Side-chain swaps in a minibinder against a phosphopantetheine-binding protein

The target was a phosphopantetheine-binding protein from Erwiniaceae.

Target sequence: MDTDAGVDQRELRERIRQIIARCAALDSAAIDDSSWLAIDLYIDSLILTEIVYETEAAFAISIHESEMTGINQVADYYLLVANKLARR

Starting binder sequence: SELLKGFKSPEDKEIAEQALKLADEILKLEEEGKGLSKKEKRKKYRAINKKYIAPFKKEIASSDFAAAQKKGDAELQAKYLREFIKSRQ

Backbone model:
Amino acid sequence: MDTDAGVDQRELRERIRQIIARCAALDSAAIDDSSWLAIDLYIDSLILTEIVYETEAAFAISIHESEMTGINQVADYYLLVANKLARR
Amino acid sequence: SELLKGFKSPEDKEIAEQALKLADEILKLEEEGKGLSKKEKRKKYRAINKKYIAPFKKEIASSDFAAAQKKGDAELQAKYLREFIKSRQ
Repeated sequence: MDTDAGVDQRELRERIRQIIARCAALDSAAIDDSSWLAIDLYIDSLILTEIVYETEAAFAISIHESEMTGINQVADYYLLVANKLARR
Repeated sequence: SELLKGFKSPEDKEIAEQALKLADEILKLEEEGKGLSKKEKRKKYRAINKKYIAPFKKEIASSDFAAAQKKGDAELQAKYLREFIKSRQ
């Protein structure tokens, strides 16, 4: 039970990390769940827009700008995407 | 620096010293990095943050400093770090 849920969540996190890494020109291995998007990863508004666009395409979801309020750490974004996937 | 005067706690002084170093390095890179691409600047700013920010990271991560960084405004970032230092005195 825990093993299956952990594998699915791990795969989702890895796909999101790869999107962030590509858009921000980072090594995906340097991205932790606790990383702050702004001060750890130095992601500005333009790069964040690219990350969202790539995420929407990769997962066939829609993320409204208002839903990004309060998204500060990588884990916040993972949970946002996971929630969108659970509801689609 | 005059901003470091008046700290009583060694821990608070160390935090203030690291924040001041970060502010100085941000301004130095902005001046010296004018010929660098945006991608190269981002890598260097990331390295500078990583070097100095840990002792006070959580205190400024969702503050005006982070907003200034999102705007790409080095002078404003340095200003808010100096204000952060004053707030700990």

Nothing here rests on a binding experiment; every structure and outcome is a prediction.

The first mutant, Tyr45→His in helix 2 of the binder, was predicted to bind better and became the running best. Both rings lay against target Tyr42, so the contacts did not explain the gain. Histidine is smaller and more polar, and may simply have fitted more comfortably beside that tyrosine.

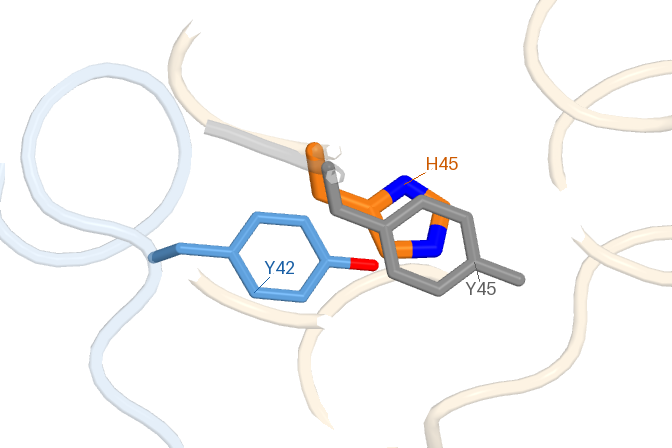
Tyr45→His beside target Tyr42, with the old side chain in gray, the new one in orange and the target in blue. These views use one predicted model apiece and draw its polar contacts as dashes; only those that persist from model to model count as bonds in the text.

Lys39→Phe and Arg42→Tyr, both in helix 2, were together inferior by the score and were dropped. The phenylalanine touched target Ala24 as well as Ala25, the lysine's old partner. The new tyrosine kept the arginine's contacts with target Tyr42 and Ile47 and added a hydrogen bond to target Asp44. These additions did not yield a better design, perhaps because removing positive charges near an acidic surface cost more than they returned.

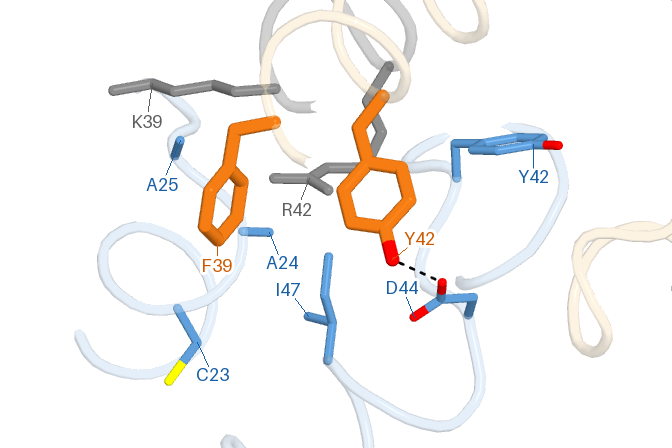
Arg42→Tyr and Lys39→Phe near target Ala24, Ala25, Tyr42, Asp44 and Ile47.

For Gln69→Met in helix 3, the predicted effect was negative. Glutamine had rested on target Ile39 and Tyr42 while hydrogen bonding to the backbone of target Ala38. Methionine packed against these residues but had no amide to make that bond, and binder Gln77 also lost its hydrogen bond to target Tyr42. Packing alone apparently could not replace the polar links.

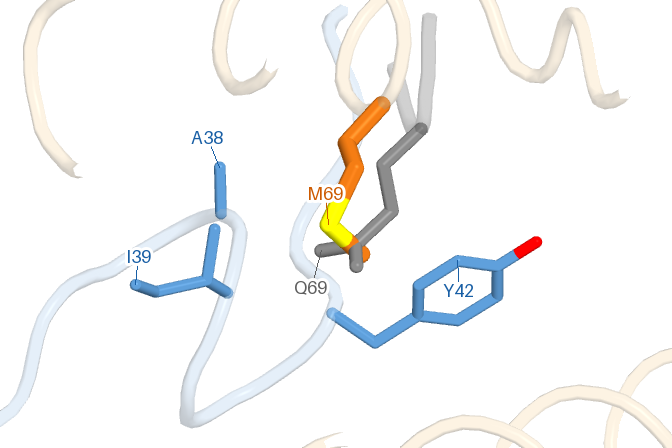
Gln69→Met with target Ala38, Ile39 and Tyr42.

A mutant combining Ala61→Lys, in the loop after helix 2, with Gln77→Tyr in helix 4 was predicted to bind far worse. Alanine had sat against target Trp36, and glutamine had hydrogen bonded to target Tyr42. The mutant could not be placed reliably on the target, so its contacts were unknown. Either larger side chain might have crowded its site.

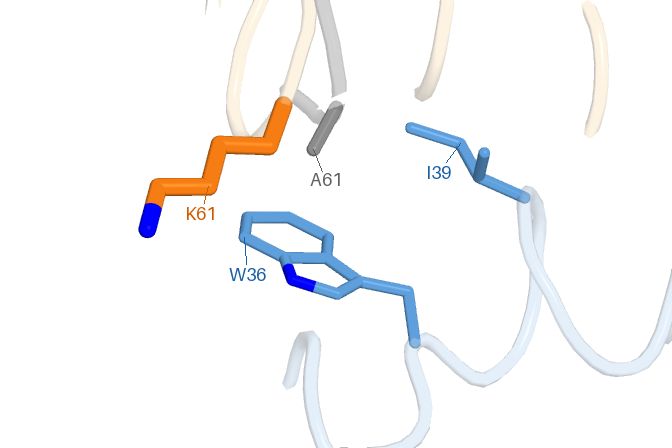
Ala61→Lys near target Trp36 and Ile39.

The loop swaps Lys57→Met and Ala61→Ile gave a design inferior by the score. Lys57 had lain across target Trp36 and Ile39 and formed a salt bridge with target Asp40, while Ala61 had touched the same tryptophan. Neither replacement kept a lasting contact. Binder Lys58 took over its neighbor's former role, but binder Phe65 left target Ile39 and binder Lys70 left target Ala38. The loop seemed to have rearranged to supply a positive charge, at a cost to the packing of helix 3.

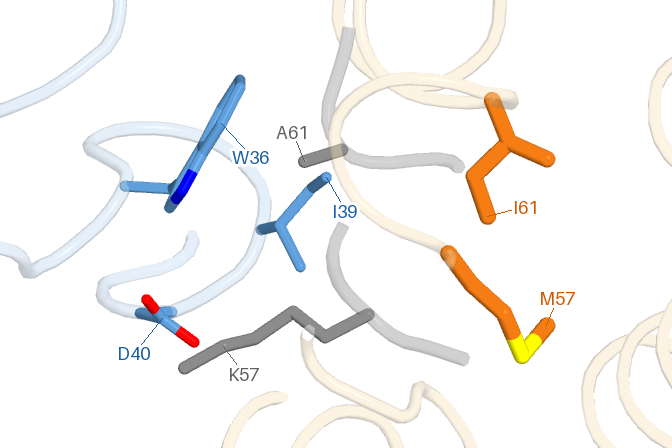
Lys57→Met and Ala61→Ile with target Trp36, Ile39 and Asp40.

Pairing Ile53→Val in helix 2 with Lys57→His had a negative predicted effect. The shorter valine only grazed target Ile39, where isoleucine had packed. Histidine stayed against target Trp36 and Ile39 but offered target Asp40 a hydrogen bond in place of the salt bridge. Binder Gln69 also lost its bond to the backbone of target Ala38. The missing charge pair was a plausible cause, though the swaps were not tested separately.

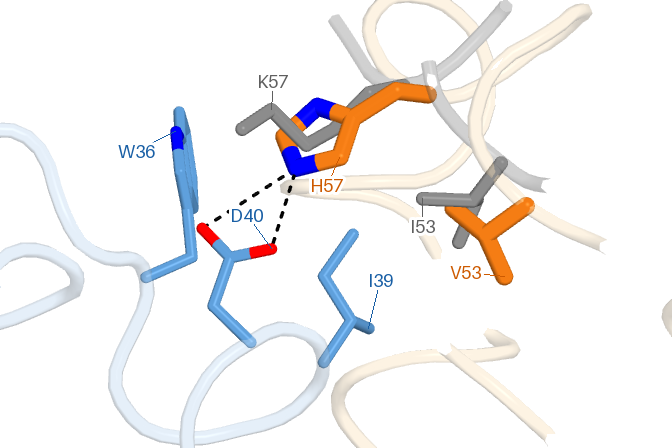
Lys57→His and Ile53→Val with target Trp36, Ile39 and Asp40.

With Lys38→Gln in helix 2 and Gly72→Asn in the loop after helix 3, the binder was superior by the score, and both swaps joined His45 in the running best. Binder position 38 had no stable contact before or after. The asparagine just brushed target Tyr42 and Asp44, where glycine had made no lasting contact. So faint a touch explained little, and neither swap could be credited alone.

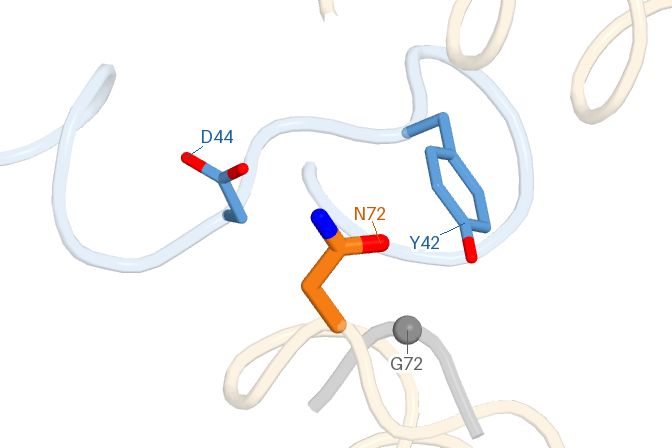
Gly72→Asn near target Tyr42 and Asp44.

The Glu30→His mutant, altered in helix 1, was predicted to bind worse. Neither residue engaged the target, so the effect was presumably indirect. Elsewhere, target Tyr42 changed hydrogen bond partners, losing binder Gln77 and gaining binder His45.

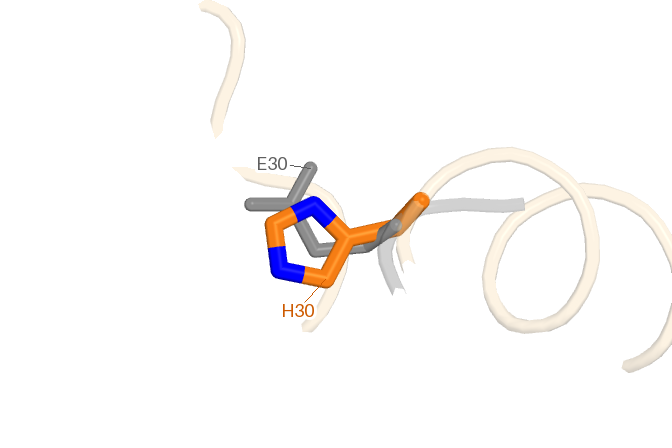
Glu30→His, with no target residue near enough to draw.

Arg42→Pro was inferior to the running best by the score. The long arginine had stretched along target Tyr42 and Ile47, which proline scarcely reached. Proline also lacks both a charge and a backbone NH, so it may have weakened attraction to the target and strained helix 2.

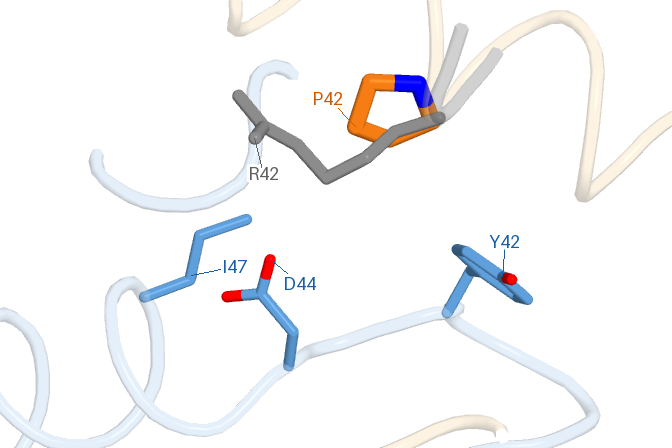
Arg42→Pro near target Tyr42, Asp44 and Ile47.

The predicted effect of Arg46→Gly with Gln77→Thr was strongly negative, and no dependable model of the complex emerged. From helix 2, Arg46 had hydrogen bonded to the backbone of target Ala24 and Leu41 while packing against target Leu26 and Leu41. Glycine has no side chain to do this, and threonine may have been too short to keep glutamine's bond to target Tyr42. Either loss could have mattered.

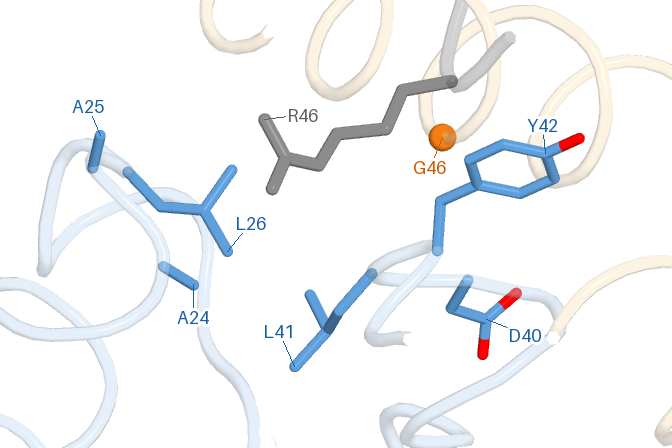
Arg46→Gly among target Ala24, Ala25, Leu26, Asp40, Leu41 and Tyr42.

When Arg42→Met was combined with Arg46→Lys, the binder was predicted to bind far worse, again without a trustworthy placement. Lysine kept the charge at position 46, but its single amino group is a poor substitute for a broad guanidinium spanning the backbone of target Ala24 and Leu41. Methionine removed the charge beside target Tyr42 and Ile47. Together with the preceding mutant, this suggested that Arg46 was an anchor, although neither isolated it.

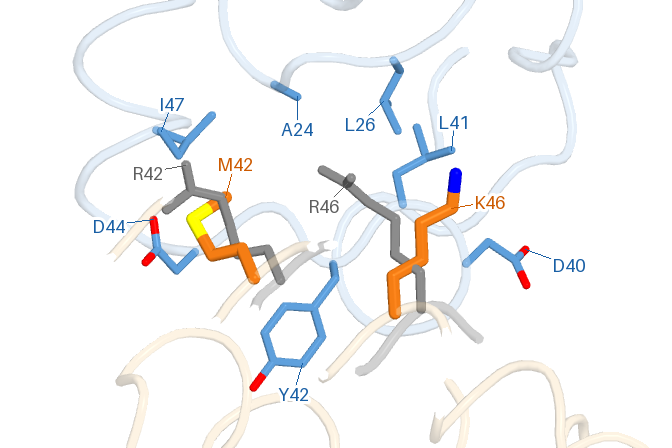
Arg46→Lys and Arg42→Met near target Ala24, Leu26, Leu41, Tyr42, Asp44 and Ile47.

His45→Tyr, which restored the starting residue, had a negative predicted effect. Once more both rings packed against target Tyr42, leaving the cause unclear. The preference for histidine nevertheless held in a binder that now carried Gln38 and Asn72.

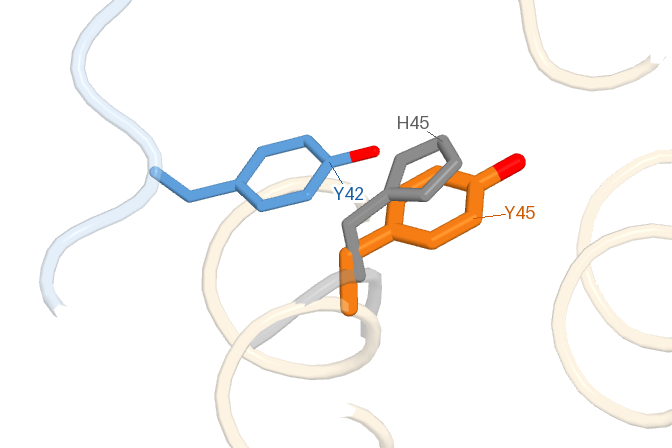
His45→Tyr beside target Tyr42.

The loop swap Ser62→Leu, made with Gln77→Phe, was far inferior by the score. Serine had touched target Trp36 and glutamine had bonded to target Tyr42, but neither hydrophobic replacement settled on the target. Binder His45 gained a hydrogen bond to that tyrosine and binder Ile60 reached target Ile39, while binder Lys57 and Phe65 came away from Ile39. Phenylalanine's inability to reproduce the glutamine's hydrogen bond may have contributed.

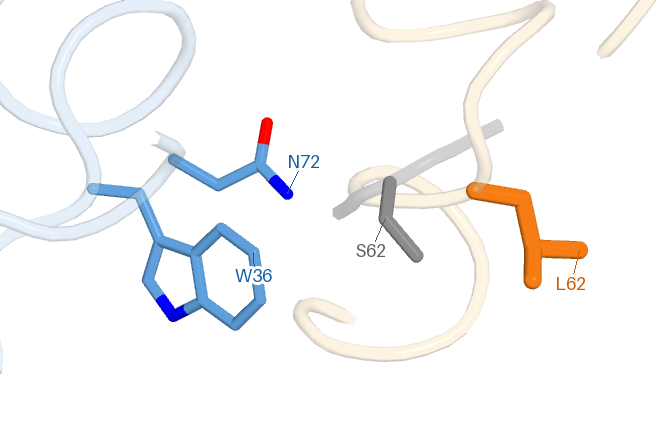
Ser62→Leu near target Trp36 and target Asn72.

The mutant carrying Ile53→Val and Ser62→Lys was predicted to bind better and became the running best. Each new residue kept its predecessor's partner, valine on target Ile39 and lysine on target Trp36. The new contacts lay elsewhere: binder His45 hydrogen bonded to target Tyr42, binder Ile60 met target Ile39, and binder Asn72 settled against target Asp44. This time the His45 bond came without loss of the Gln77 bond, which may have helped. Valine had appeared earlier in an inferior pair, so its own contribution remained uncertain.

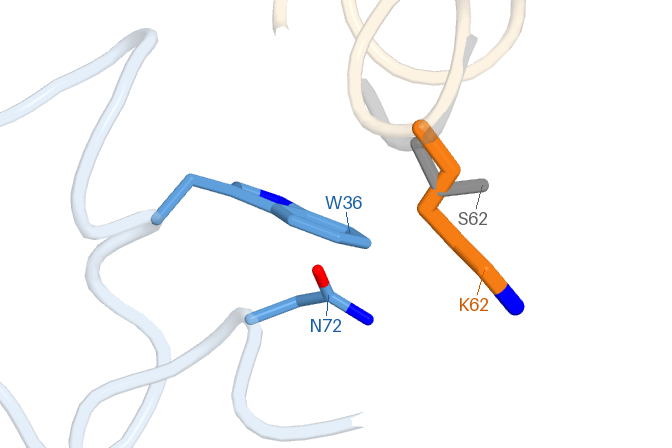
Ser62→Lys near target Trp36 and target Asn72.

Val53→Phe together with Gln77→Arg had a strongly negative predicted effect. Phenylalanine kept valine's contact with target Ile39 and extended to target Asp40, while arginine, like glutamine, both packed against and bonded to target Tyr42. Binder Arg46 and Lys57 gained some packing, but the bond from binder His45 to target Tyr42 and the contact of binder Ile60 with target Ile39 disappeared. The added bulk may have displaced these neighbors.

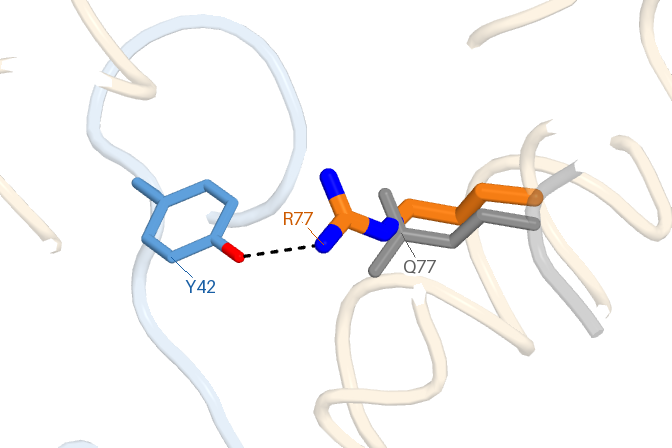
Gln77→Arg beside target Tyr42.

Glu30→His, this time with Lys70→Leu in helix 3, gave a binder predicted to bind far worse. Position 30 again stayed clear of the target. Lys70 had packed against target Ala38, whereas leucine lay against target Asp44 and Ser45. The hydrogen bond between the backbones of binder residue 70 and target Ser45 survived, but another bond to that serine was lost. Since Glu30→His had been unfavorable alone, the leucine could not be assigned the whole decline.

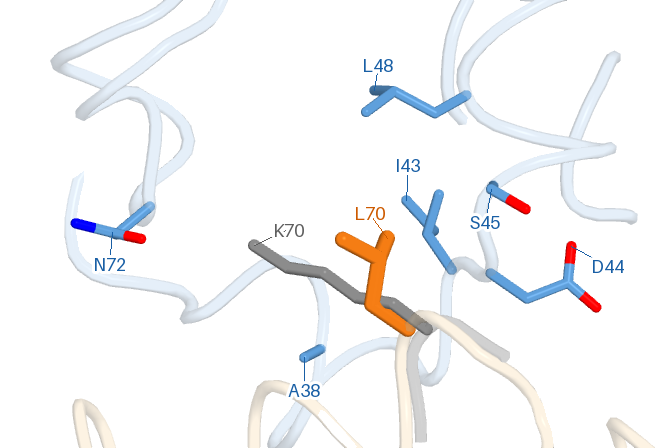
Lys70→Leu near target Ala38, Ile43, Asp44 and Ser45.

By the score, the loop swap Lys58→Glu was inferior. Neither side chain held a stable contact, yet binder Gln69 drew away from target Ile39, and binder Asn72 lost its hold on target Tyr42 and Asp44. A negative charge in the loop facing target Asp40 may have shifted the binder through repulsion.

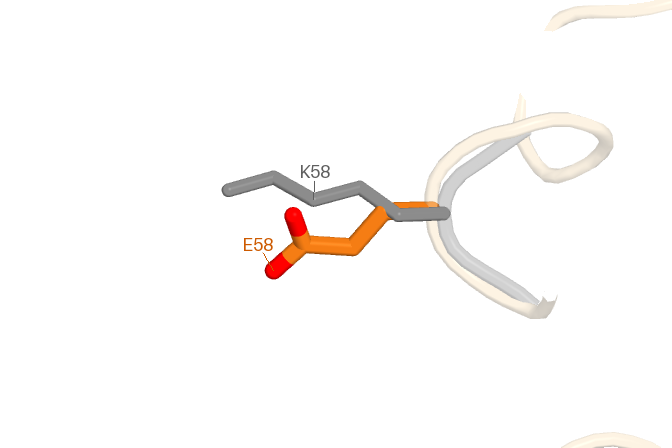
Lys58→Glu, with no target residue near enough to draw.

The best design overall carried Lys38→Gln, Tyr45→His, Ile53→Val, Ser62→Lys and Gly72→Asn. It was predicted to bind far better than the starting binder, and its interface was modelled with confidence.

Final binder sequence: SELLKGFKSPEDKEIAEQALKLADEILKLEEEGKGLSQKEKRKKHRAINKKYVAPFKKEIAKSDFAAAQKKNDAELQAKYLREFIKSRQ

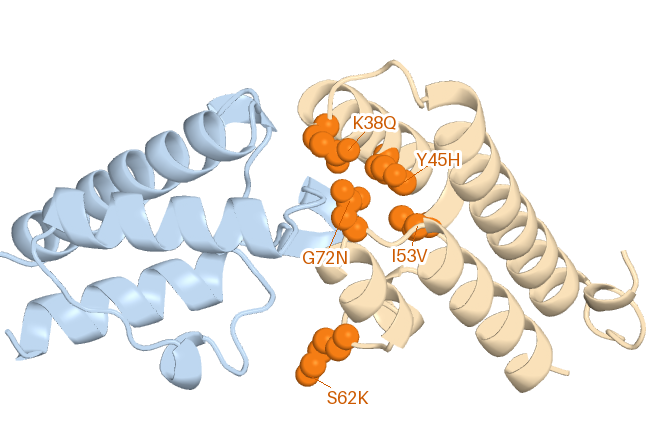
The final complex, with the target in pale blue, the binder in pale orange and side chains that differ from the start as orange spheres.

Against this target, the predictions favored positive side chains that could both pack and make polar bonds: binder Arg46 at the backbone of target Ala24 and Leu41, binder Lys57 paired with target Asp40, and binder Arg42, which in the final model formed a salt bridge with target Asp44. Around target Tyr42 they favored moderately sized polar residues, with binder His45, Asn72 and Gln77 hydrogen bonding to it and binder Gln69 bonding to the nearby target backbone. Target Ile39 was covered by the hydrophobic binder residues Val53, Ile60 and Phe65, and target Trp36 by binder Ala61 and Lys62, while binder Lys70 linked target Ala38 and Ser45.

The predictions disfavored proline in helix 2, glutamate at binder position 58, histidine at 30, tyrosine at 45, and hydrophobic replacements for the polar contacts. Every mutant that changed binder Arg46 or Gln77 fared far worse, and those that put larger residues at 53 or 61 also lost ground, though each carried a second swap. Preserving the salt bridges and hydrogen bonds was generally favored over adding bulk.